# A nanobody against the BolA protein

Our target is the BolA protein from Eurotiomycetidae.

Target sequence: MADAASASGVTAEELKEKLAAQLEAQYVDIEDMSGGCGQAFQAIIVSPQFEKKNMLARHRLVNSVLKSEIAAIHAWTPRCYTPEQWEKMKEEQS

Starting nanobody, numbered sequentially rather than by an antibody scheme: EVQLVESGGGLVQAGGSLRLSCVASGITLGGHGIAWYRQPPGNERDWVATIAGGSAIYADSVKGRFTVSRDNAKNTLYLQMNSLEPEDTATYYCWDFKHDIWGQGTLVTVSS

Modelled complex:
């Protein structure tokens, strides 16, 4: 189903939209690790709002933005990069 | 109730190795995002590694020296630390992304 009610009520598109809006994320990639059931997500989040924040502060910022969504799903694993870190990572991979 | 208990810390000489354990209860580690952090004396907690899905990501300072693995039957996450340096001295914690819950920590001291 194109906008199916997942078991959790959470979709990758919903998470992406909220992160883009509230963190001013320049890039968001969300993967549903539960085969489309909306129970487990991994994320790449690139945002200038992570600048000058250590990794714990970045993780907690993301969790605060997505508090209700994370409460409704089984598993959540974000990877948080600044735009500079993301560009460096892409250059090292190419 | 979700609980994380770290163990395996101790005193080790530089260049040595140590394996830490994080035993979970109230969650099944195989489906959850868990990270290792460490807190050097007098400093803030620094991210060390995350295990997500079938892979792990490491902080640049520990890449090639530290390895995360898990044993789902024992609901335990491991941190294998090789080529230890005095700068690795810290209390090591595991942290659950979803619940924002820490263990009590286990102290690792690396002597020169």
């Amino acid at each position: 189903m194109a906008d199916a009610a997942s078991a959790s009520g959470v979709t990758a598109e919903e998470l992406k939209e909220k992160l883009a809006a509230q963190l001013e994320a320049q890039y968001v990639d969300i993967e549903d690790m539960s085969g489309g059931c909306g129970q487990a997500f991994q994320a790449i989040i690139v945002s200038p709002q992570f600048e000058k924040k250590n990794m714990l502060a970045r993780h907690r910022l993301v969790n605060s933005v997505l508090k209700s969504e994370i409460a409704a799903i089984h598993a959540w694993t974000p990877r948080c990069y600044t735009p500079e870190q993301w560009e460096k990572m892409k250059e090292e991979q190419s | 109730e979700v609980q994380l208990v770290e163990s395996g810390g101790g005193l080790v000489q530089a260049g040595g190795s140590l394996r830490l354990s994080c035993v979970a209860s109230g969650i099944t580690l195989g489906g959850h995002g868990i990270a290792w952090y460490r807190q050097p004396p007098g400093n803030e907690r620094d991210w060390v590694a995350t295990i997500a899905g079938g892979s792990a990501i490491y902080a640049d300072s520990v890449k090639g020296r530290f390895t995360v693995s898990r044993d789902n039957a024992k609901n335990t996450l491991y941190l294998q630390m090789n080529s230890l340096e005095p700068e690795d001295t810290a209390t090591y914690y595991c942290w659950d992304f979803k619940h924002d819950i820490w263990g009590q920590g286990t102290l690792v001291t690396v002597s020169s």

Nothing here has been tested at the bench; every structure and outcome is a model's prediction.

## The binder's CDRs against the target's strands and helix

If we apply G33→N + F97→N, binding is predicted to fall sharply, and the starting design remains our template, the best so far. The binder's G33, in CDR1, only grazes the target's W76 and T77. Its F97, in CDR3, rests against the target's H59 and P78, and its backbone hydrogen-bonds to N63. With both asparagines, the model cannot place the binder reliably. Losing that nonpolar ring is one plausible cause.

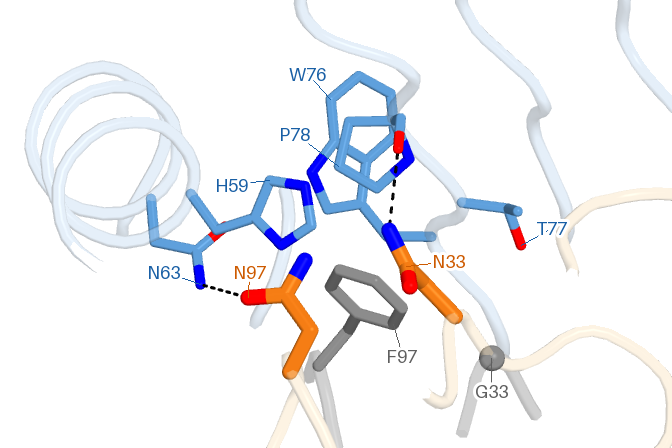
F97→N and G33→N near the target's H59, N63, W76, T77 and P78, with old side chains gray, new ones orange and target residues blue. Only one of the repeated predictions is pictured each time, with dashes for its possible hydrogen bonds; the discussion ignores those that don't recur across predictions.

Our predicted annotation for A52→S + F97→W is strongly affinity-reducing. The binder's A52, in CDR2, lies against the target's T77, and serine makes that spot more polar. Tryptophan keeps position 97 aromatic but needs more room. No trustworthy complex emerges, and either substitution could be responsible.

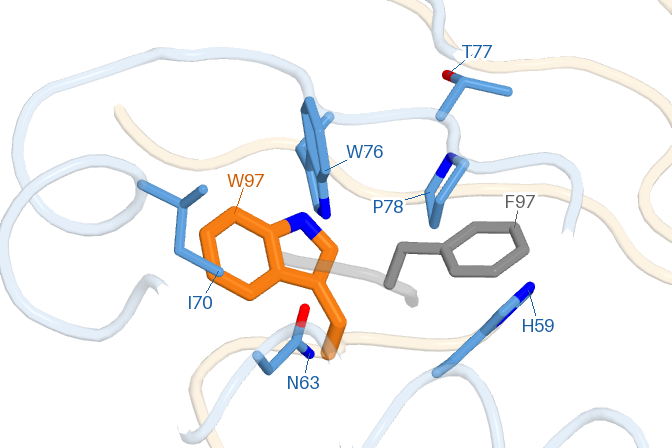
F97→W near the target's H59, N63, I70, W76, T77 and P78.

With G31→I + G54→S, the binder is predicted to grip the target better, and this candidate becomes the template. In CDR1, G31 hardly reaches the target's A75, whereas isoleucine settles against both H74 and A75. The binder's neighboring H32 also gains a hydrogen bond to the H74 backbone. Position 54, in CDR2, makes no lasting contact either way. Added nonpolar contact at 31 is the likelier explanation, though we never see it alone.

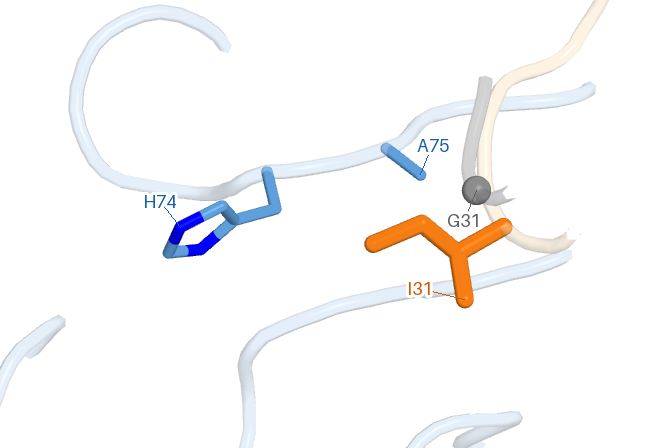
G31→I beside the target's H74 and A75.

The candidate G33→N + D100→M is predicted to lower affinity greatly. In our new template, the binder's G33 backbone hydrogen-bonds to the target's T77, and D100, in CDR3, forms a salt bridge with the target's R60. Asparagine may crowd the close backbone approach, and methionine cannot pair with a charge. The candidate finds no dependable docking position.

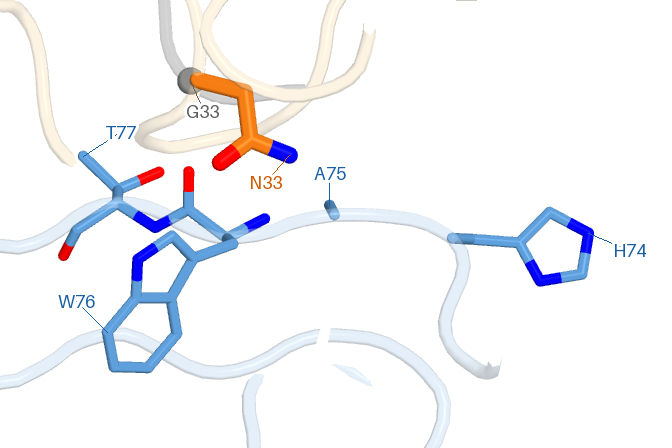
G33→N, laid onto the template's pose, near the target's H74, A75, W76 and T77.

When we assess H32→G + F97→Y, the binder is expected to underperform the template. Glycine gives up the binder's H32 contacts with the target's H74, hydrogen bond included, and merely brushes A75. Tyrosine keeps the contacts with the target's H59, P78 and N63 but loses T77. The framework's Y37 also loses a hydrogen bond to the target's L56 backbone. A similar ring at 97 seems to fit, but we cannot divide the cost between the substitutions.

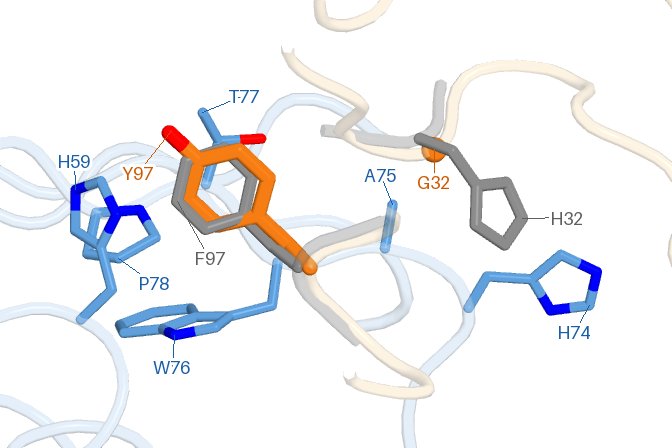
F97→Y and H32→G among the target's H59, H74, A75, W76, T77 and P78.

Against the target, G33→Y + F97→R + D100→G is predicted to perform far worse than the template. A large ring arrives where the binder's backbone meets the target's T77, and the salt bridge partner disappears. Arginine puts a charge where phenylalanine lay against the target's H59, T77 and P78. Any of these might explain why the model settles on no arrangement.

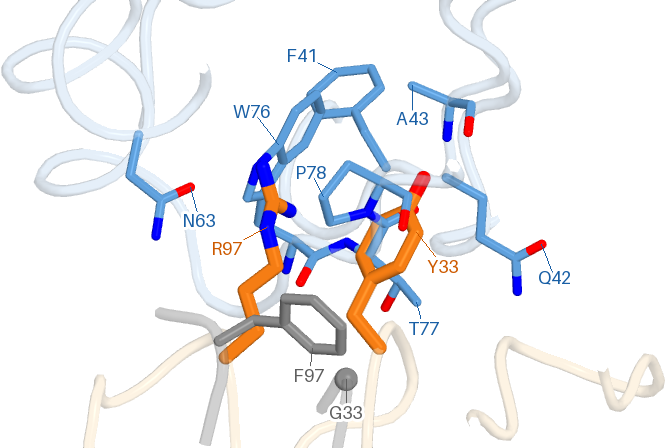
F97→R and G33→Y, laid onto the template's pose, near the target's F41, Q42, A43, N63, W76, T77 and P78.

If we make F97→Y + D100→Q, predicted binding drops steeply. Glutamine can hydrogen-bond but has no charge to offer the target's R60, and this time the binding mode is unresolved. Tyrosine at 97 allowed a defined complex earlier, so glutamine, or the combination, may be the added burden.

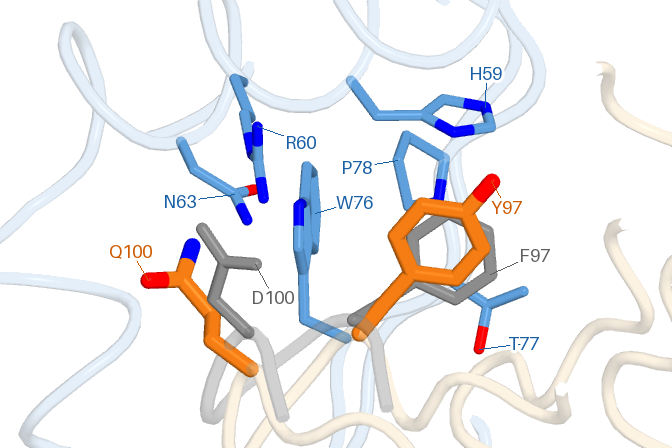
F97→Y and D100→Q, laid onto the template's pose, near the target's H59, R60, N63, W76, T77 and P78.

For T50→S + F97→N + D100→S, the computed annotation is heavily affinity-reducing. The binder's T50, in CDR2, only skims the target's T77, so trimming it looks mild. The CDR3 substitutions replace both the ring and the charge facing the target's helix with small polar groups. That may leave too little to hold on with, as no credible complex forms.

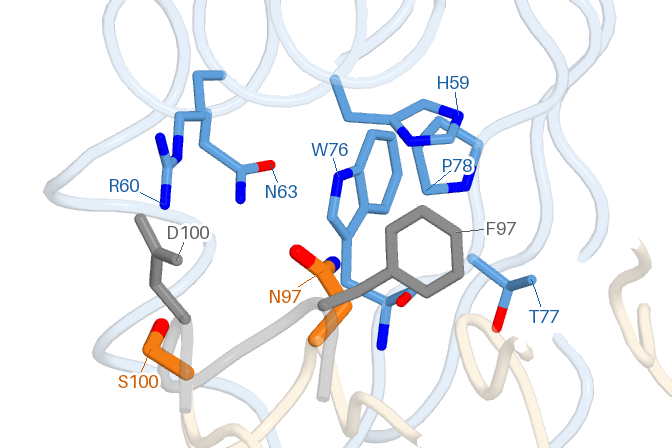
F97→N and D100→S, laid onto the template's pose, near the target's H59, R60, N63, W76, T77 and P78.

## CDR1 and CDR2 along the target's strands

With G33→R + I51→T + G53→Y, the modelled grip is much worse. In CDR2, I51 has only slight contact with the target's T77, as does G53 with M33 and Q42. The candidate cannot be placed with certainty. Arginine may be too bulky at the binder's position 33, although the CDR2 substitutions could contribute.

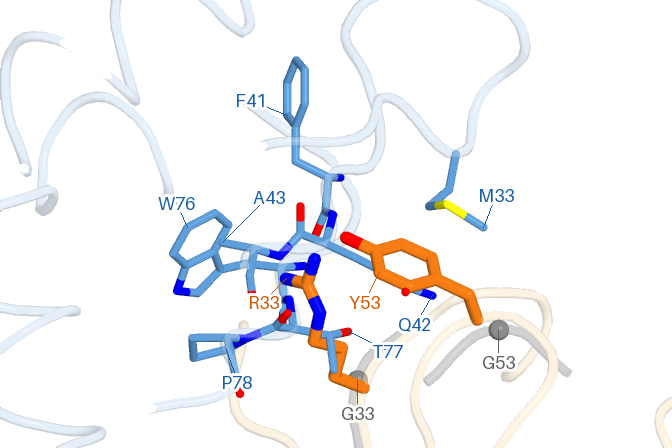
G33→R and G53→Y, laid onto the template's pose, near the target's M33, F41, Q42, A43, W76, T77 and P78.

The candidate G33→P + D100→K is predicted to be strongly affinity-lowering. Proline restricts the binder's backbone and lacks an amide hydrogen, which could disrupt the bond to the target's T77. Lysine sets a positive charge near the target's positive R60. Both look unfavorable, and the model offers no firm placement.

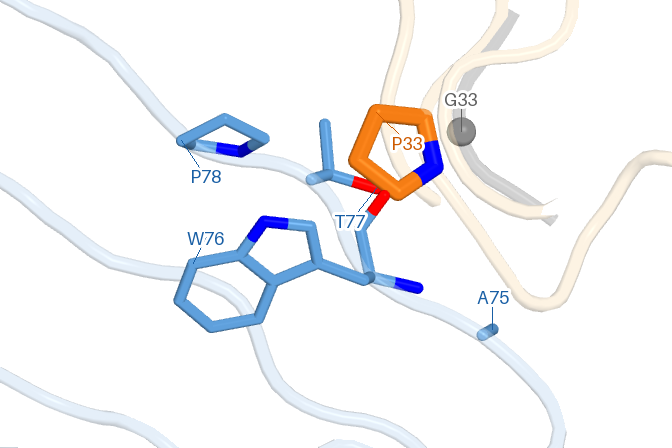
G33→P, laid onto the template's pose, near the target's A75, W76, T77 and P78.

We assess H32→W + I51→N + F97→S next, and the prediction falls far below the template. Tryptophan enlarges the residue against the target's H74, asparagine makes the binder's position 51 polar, and serine removes the ring from the target's H59 and P78. Without a reliable structure, we cannot separate these effects.

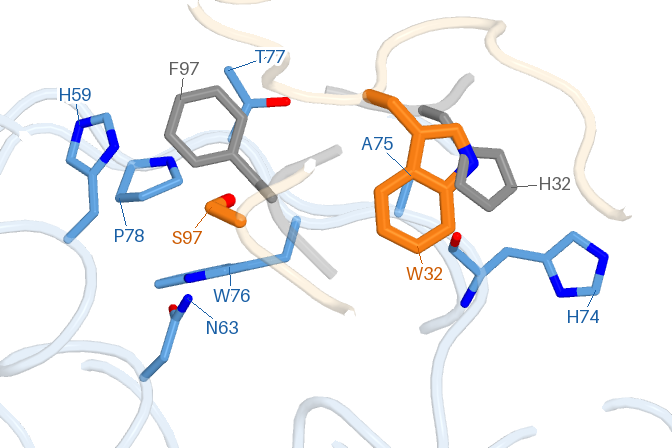
H32→W and F97→S near the target's H59, N63, H74, A75, W76, T77 and P78.

Against the target, I31→T + F97→P is expected to do much worse than the template. Threonine offers the target's H74 and A75 less nonpolar surface. Proline removes the aromatic ring and may bend the CDR3 backbone that bonds to the target's N63. Again the docking is uncertain.

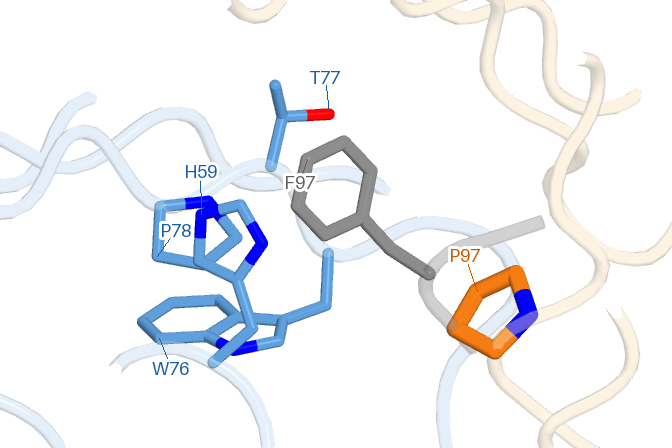
F97→P near the target's H59, W76, T77 and P78.

If we apply I31→L + H32→V + K98→S, binding is predicted to go down. Leucine leaves the target's H74 and A75 for M33 and A40, while valine only grazes H74, A75 and T77. The binder's K98, in CDR3, lies along the target's I70 and H74 and hydrogen-bonds to the I70 and I73 backbones; serine bonds to the W76 backbone instead. All three positions loosen their hold on the target's H74, which may explain the decline.

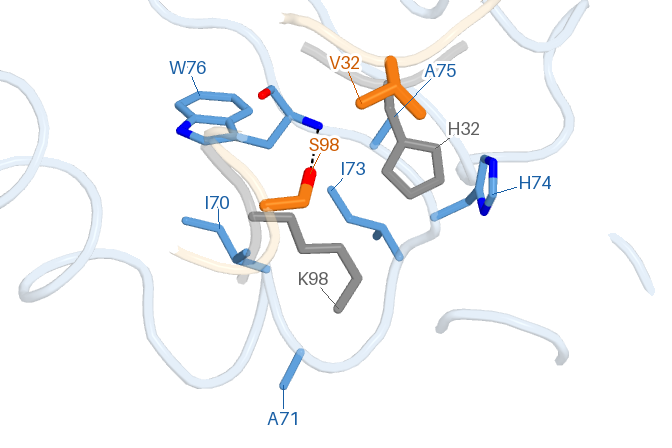
K98→S and H32→V near the target's I70, A71, I73, H74, A75 and W76.

The predicted annotation for I31→W + H32→G + G53→H is affinity-enhancing, so this becomes our template. Tryptophan keeps the target's H74 and A75 and extends to S34 and A40. Glycine at 32 again surrenders its H74 contacts, perhaps now making room for the larger neighbor. Histidine at 53 leans on the target's M33, and its backbone hydrogen-bonds to Q42. In CDR3, F97 gains contact with the target's W76, and K98 bonds to the A71 backbone. The broader coverage plausibly outweighs the loss, but the credit belongs to the set.

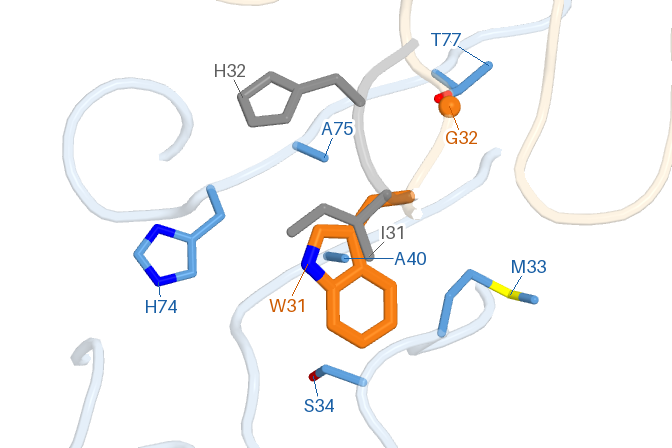
I31→W and H32→G near the target's M33, S34, A40, H74, A75 and T77.

## The target's helix and the surface around H74 and T77

With W31→I + D100→L, the binder is predicted to grip better, and we carry both substitutions forward. Isoleucine retains only the target's H74. Leucine trades the salt bridge to R60 for nonpolar contact with the target's L56 and H59, and the whole binder shifts. Its Y37 leaves the target's L56 and H59 for M55, its W47 meets R79, and its T50 closes on T77, while its G33 loses the bond to T77.

So the salt bridge is dispensable here. Leucine may suit the helix's nonpolar face in this new seating. The earlier replacements at 100 all came with substitutions at 33 or 97, so they never tested that position alone.

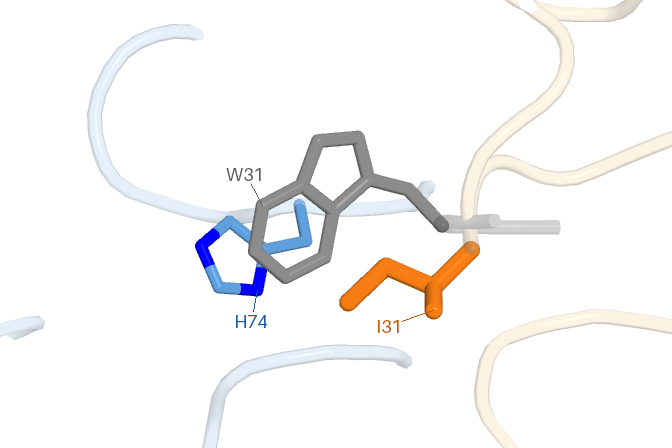
W31→I beside the target's H74, with the old binder laid onto the new pose.

The candidate G32→L + T50→S is predicted to lower affinity substantially. Like glycine, leucine at 32 only brushes the target's H74 and A75, and serine at 50 still meets T77. The binder's A52 loses contact with the target's M33, but these small differences do not explain so large a drop.

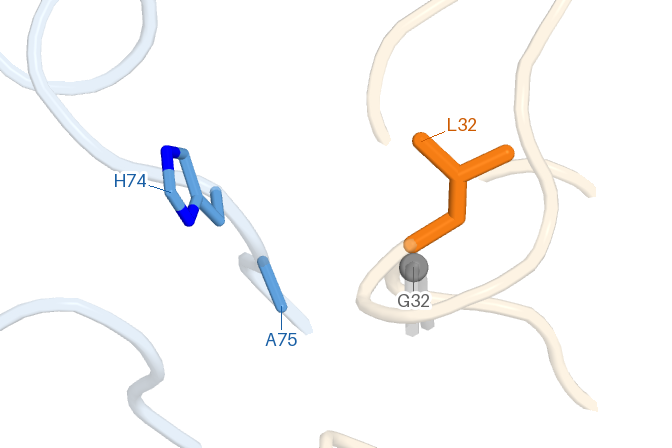
G32→L beside the target's H74 and A75.

On assessing T50→K + F97→I, we predict a binder far behind the template. Lysine puts a long, charged chain where threonine sits against the target's T77. Isoleucine is nonpolar, but may not cover the target's H59, T77 and P78 as a flat ring does. The model finds no convincing complex.

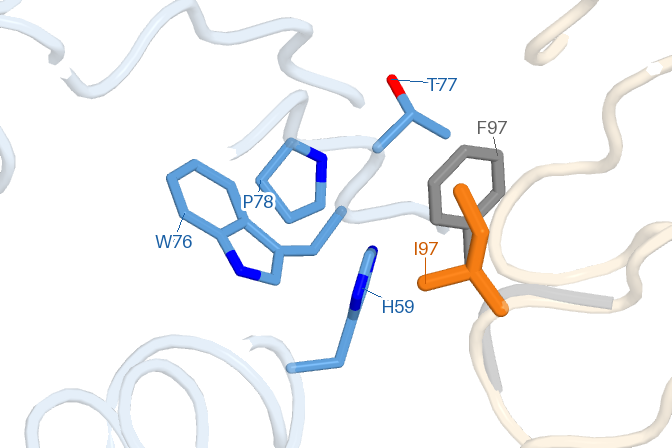
F97→I, laid onto the template's pose, near the target's H59, W76, T77 and P78.

## The interface as a whole

The best design carries G31→I + H32→G + G53→H + G54→S + D100→L. Its predicted binding is far better than the starting design's, and its interface is modelled with confidence.

Final sequence: EVQLVESGGGLVQAGGSLRLSCVASGITLGIGGIAWYRQPPGNERDWVATIAHSSAIYADSVKGRFTVSRDNAKNTLYLQMNSLEPEDTATYYCWDFKHLIWGQGTLVTVSS

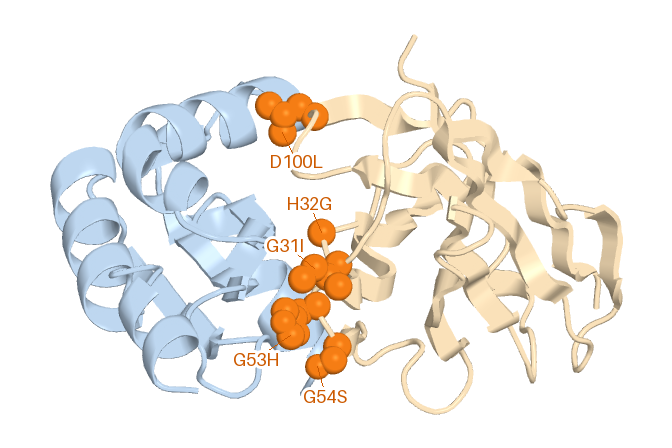
The final complex, with the target pale blue, the binder pale orange and side chains that differ from the start as orange spheres.

What does this target want? The predictions favor aromatic and nonpolar side chains over its helical M55, L56 and H59, supplied by the binder's Y37, W95, L100 and W102. They favor phenylalanine at the binder's position 97, bridging the target's H59, T77 and P78.

Along the strands and loops, they favor a hydrophobic residue at the binder's 31 against the target's H74, a compact T50 against T77, and W47 against R79. In CDR2, A52, S55 and I57 surround the target's M33, with S55 bonding to its backbone, while H53 covers the target's S34 and A40.

The predictions argue against replacing the binder's F97 or G33: every candidate that does so loses, although always with other substitutions alongside. They also counsel caution about bulk at the binder's 32 and positive charge near the target's R60, and they favor keeping an open mind about a salt bridge when nonpolar contact can take its place.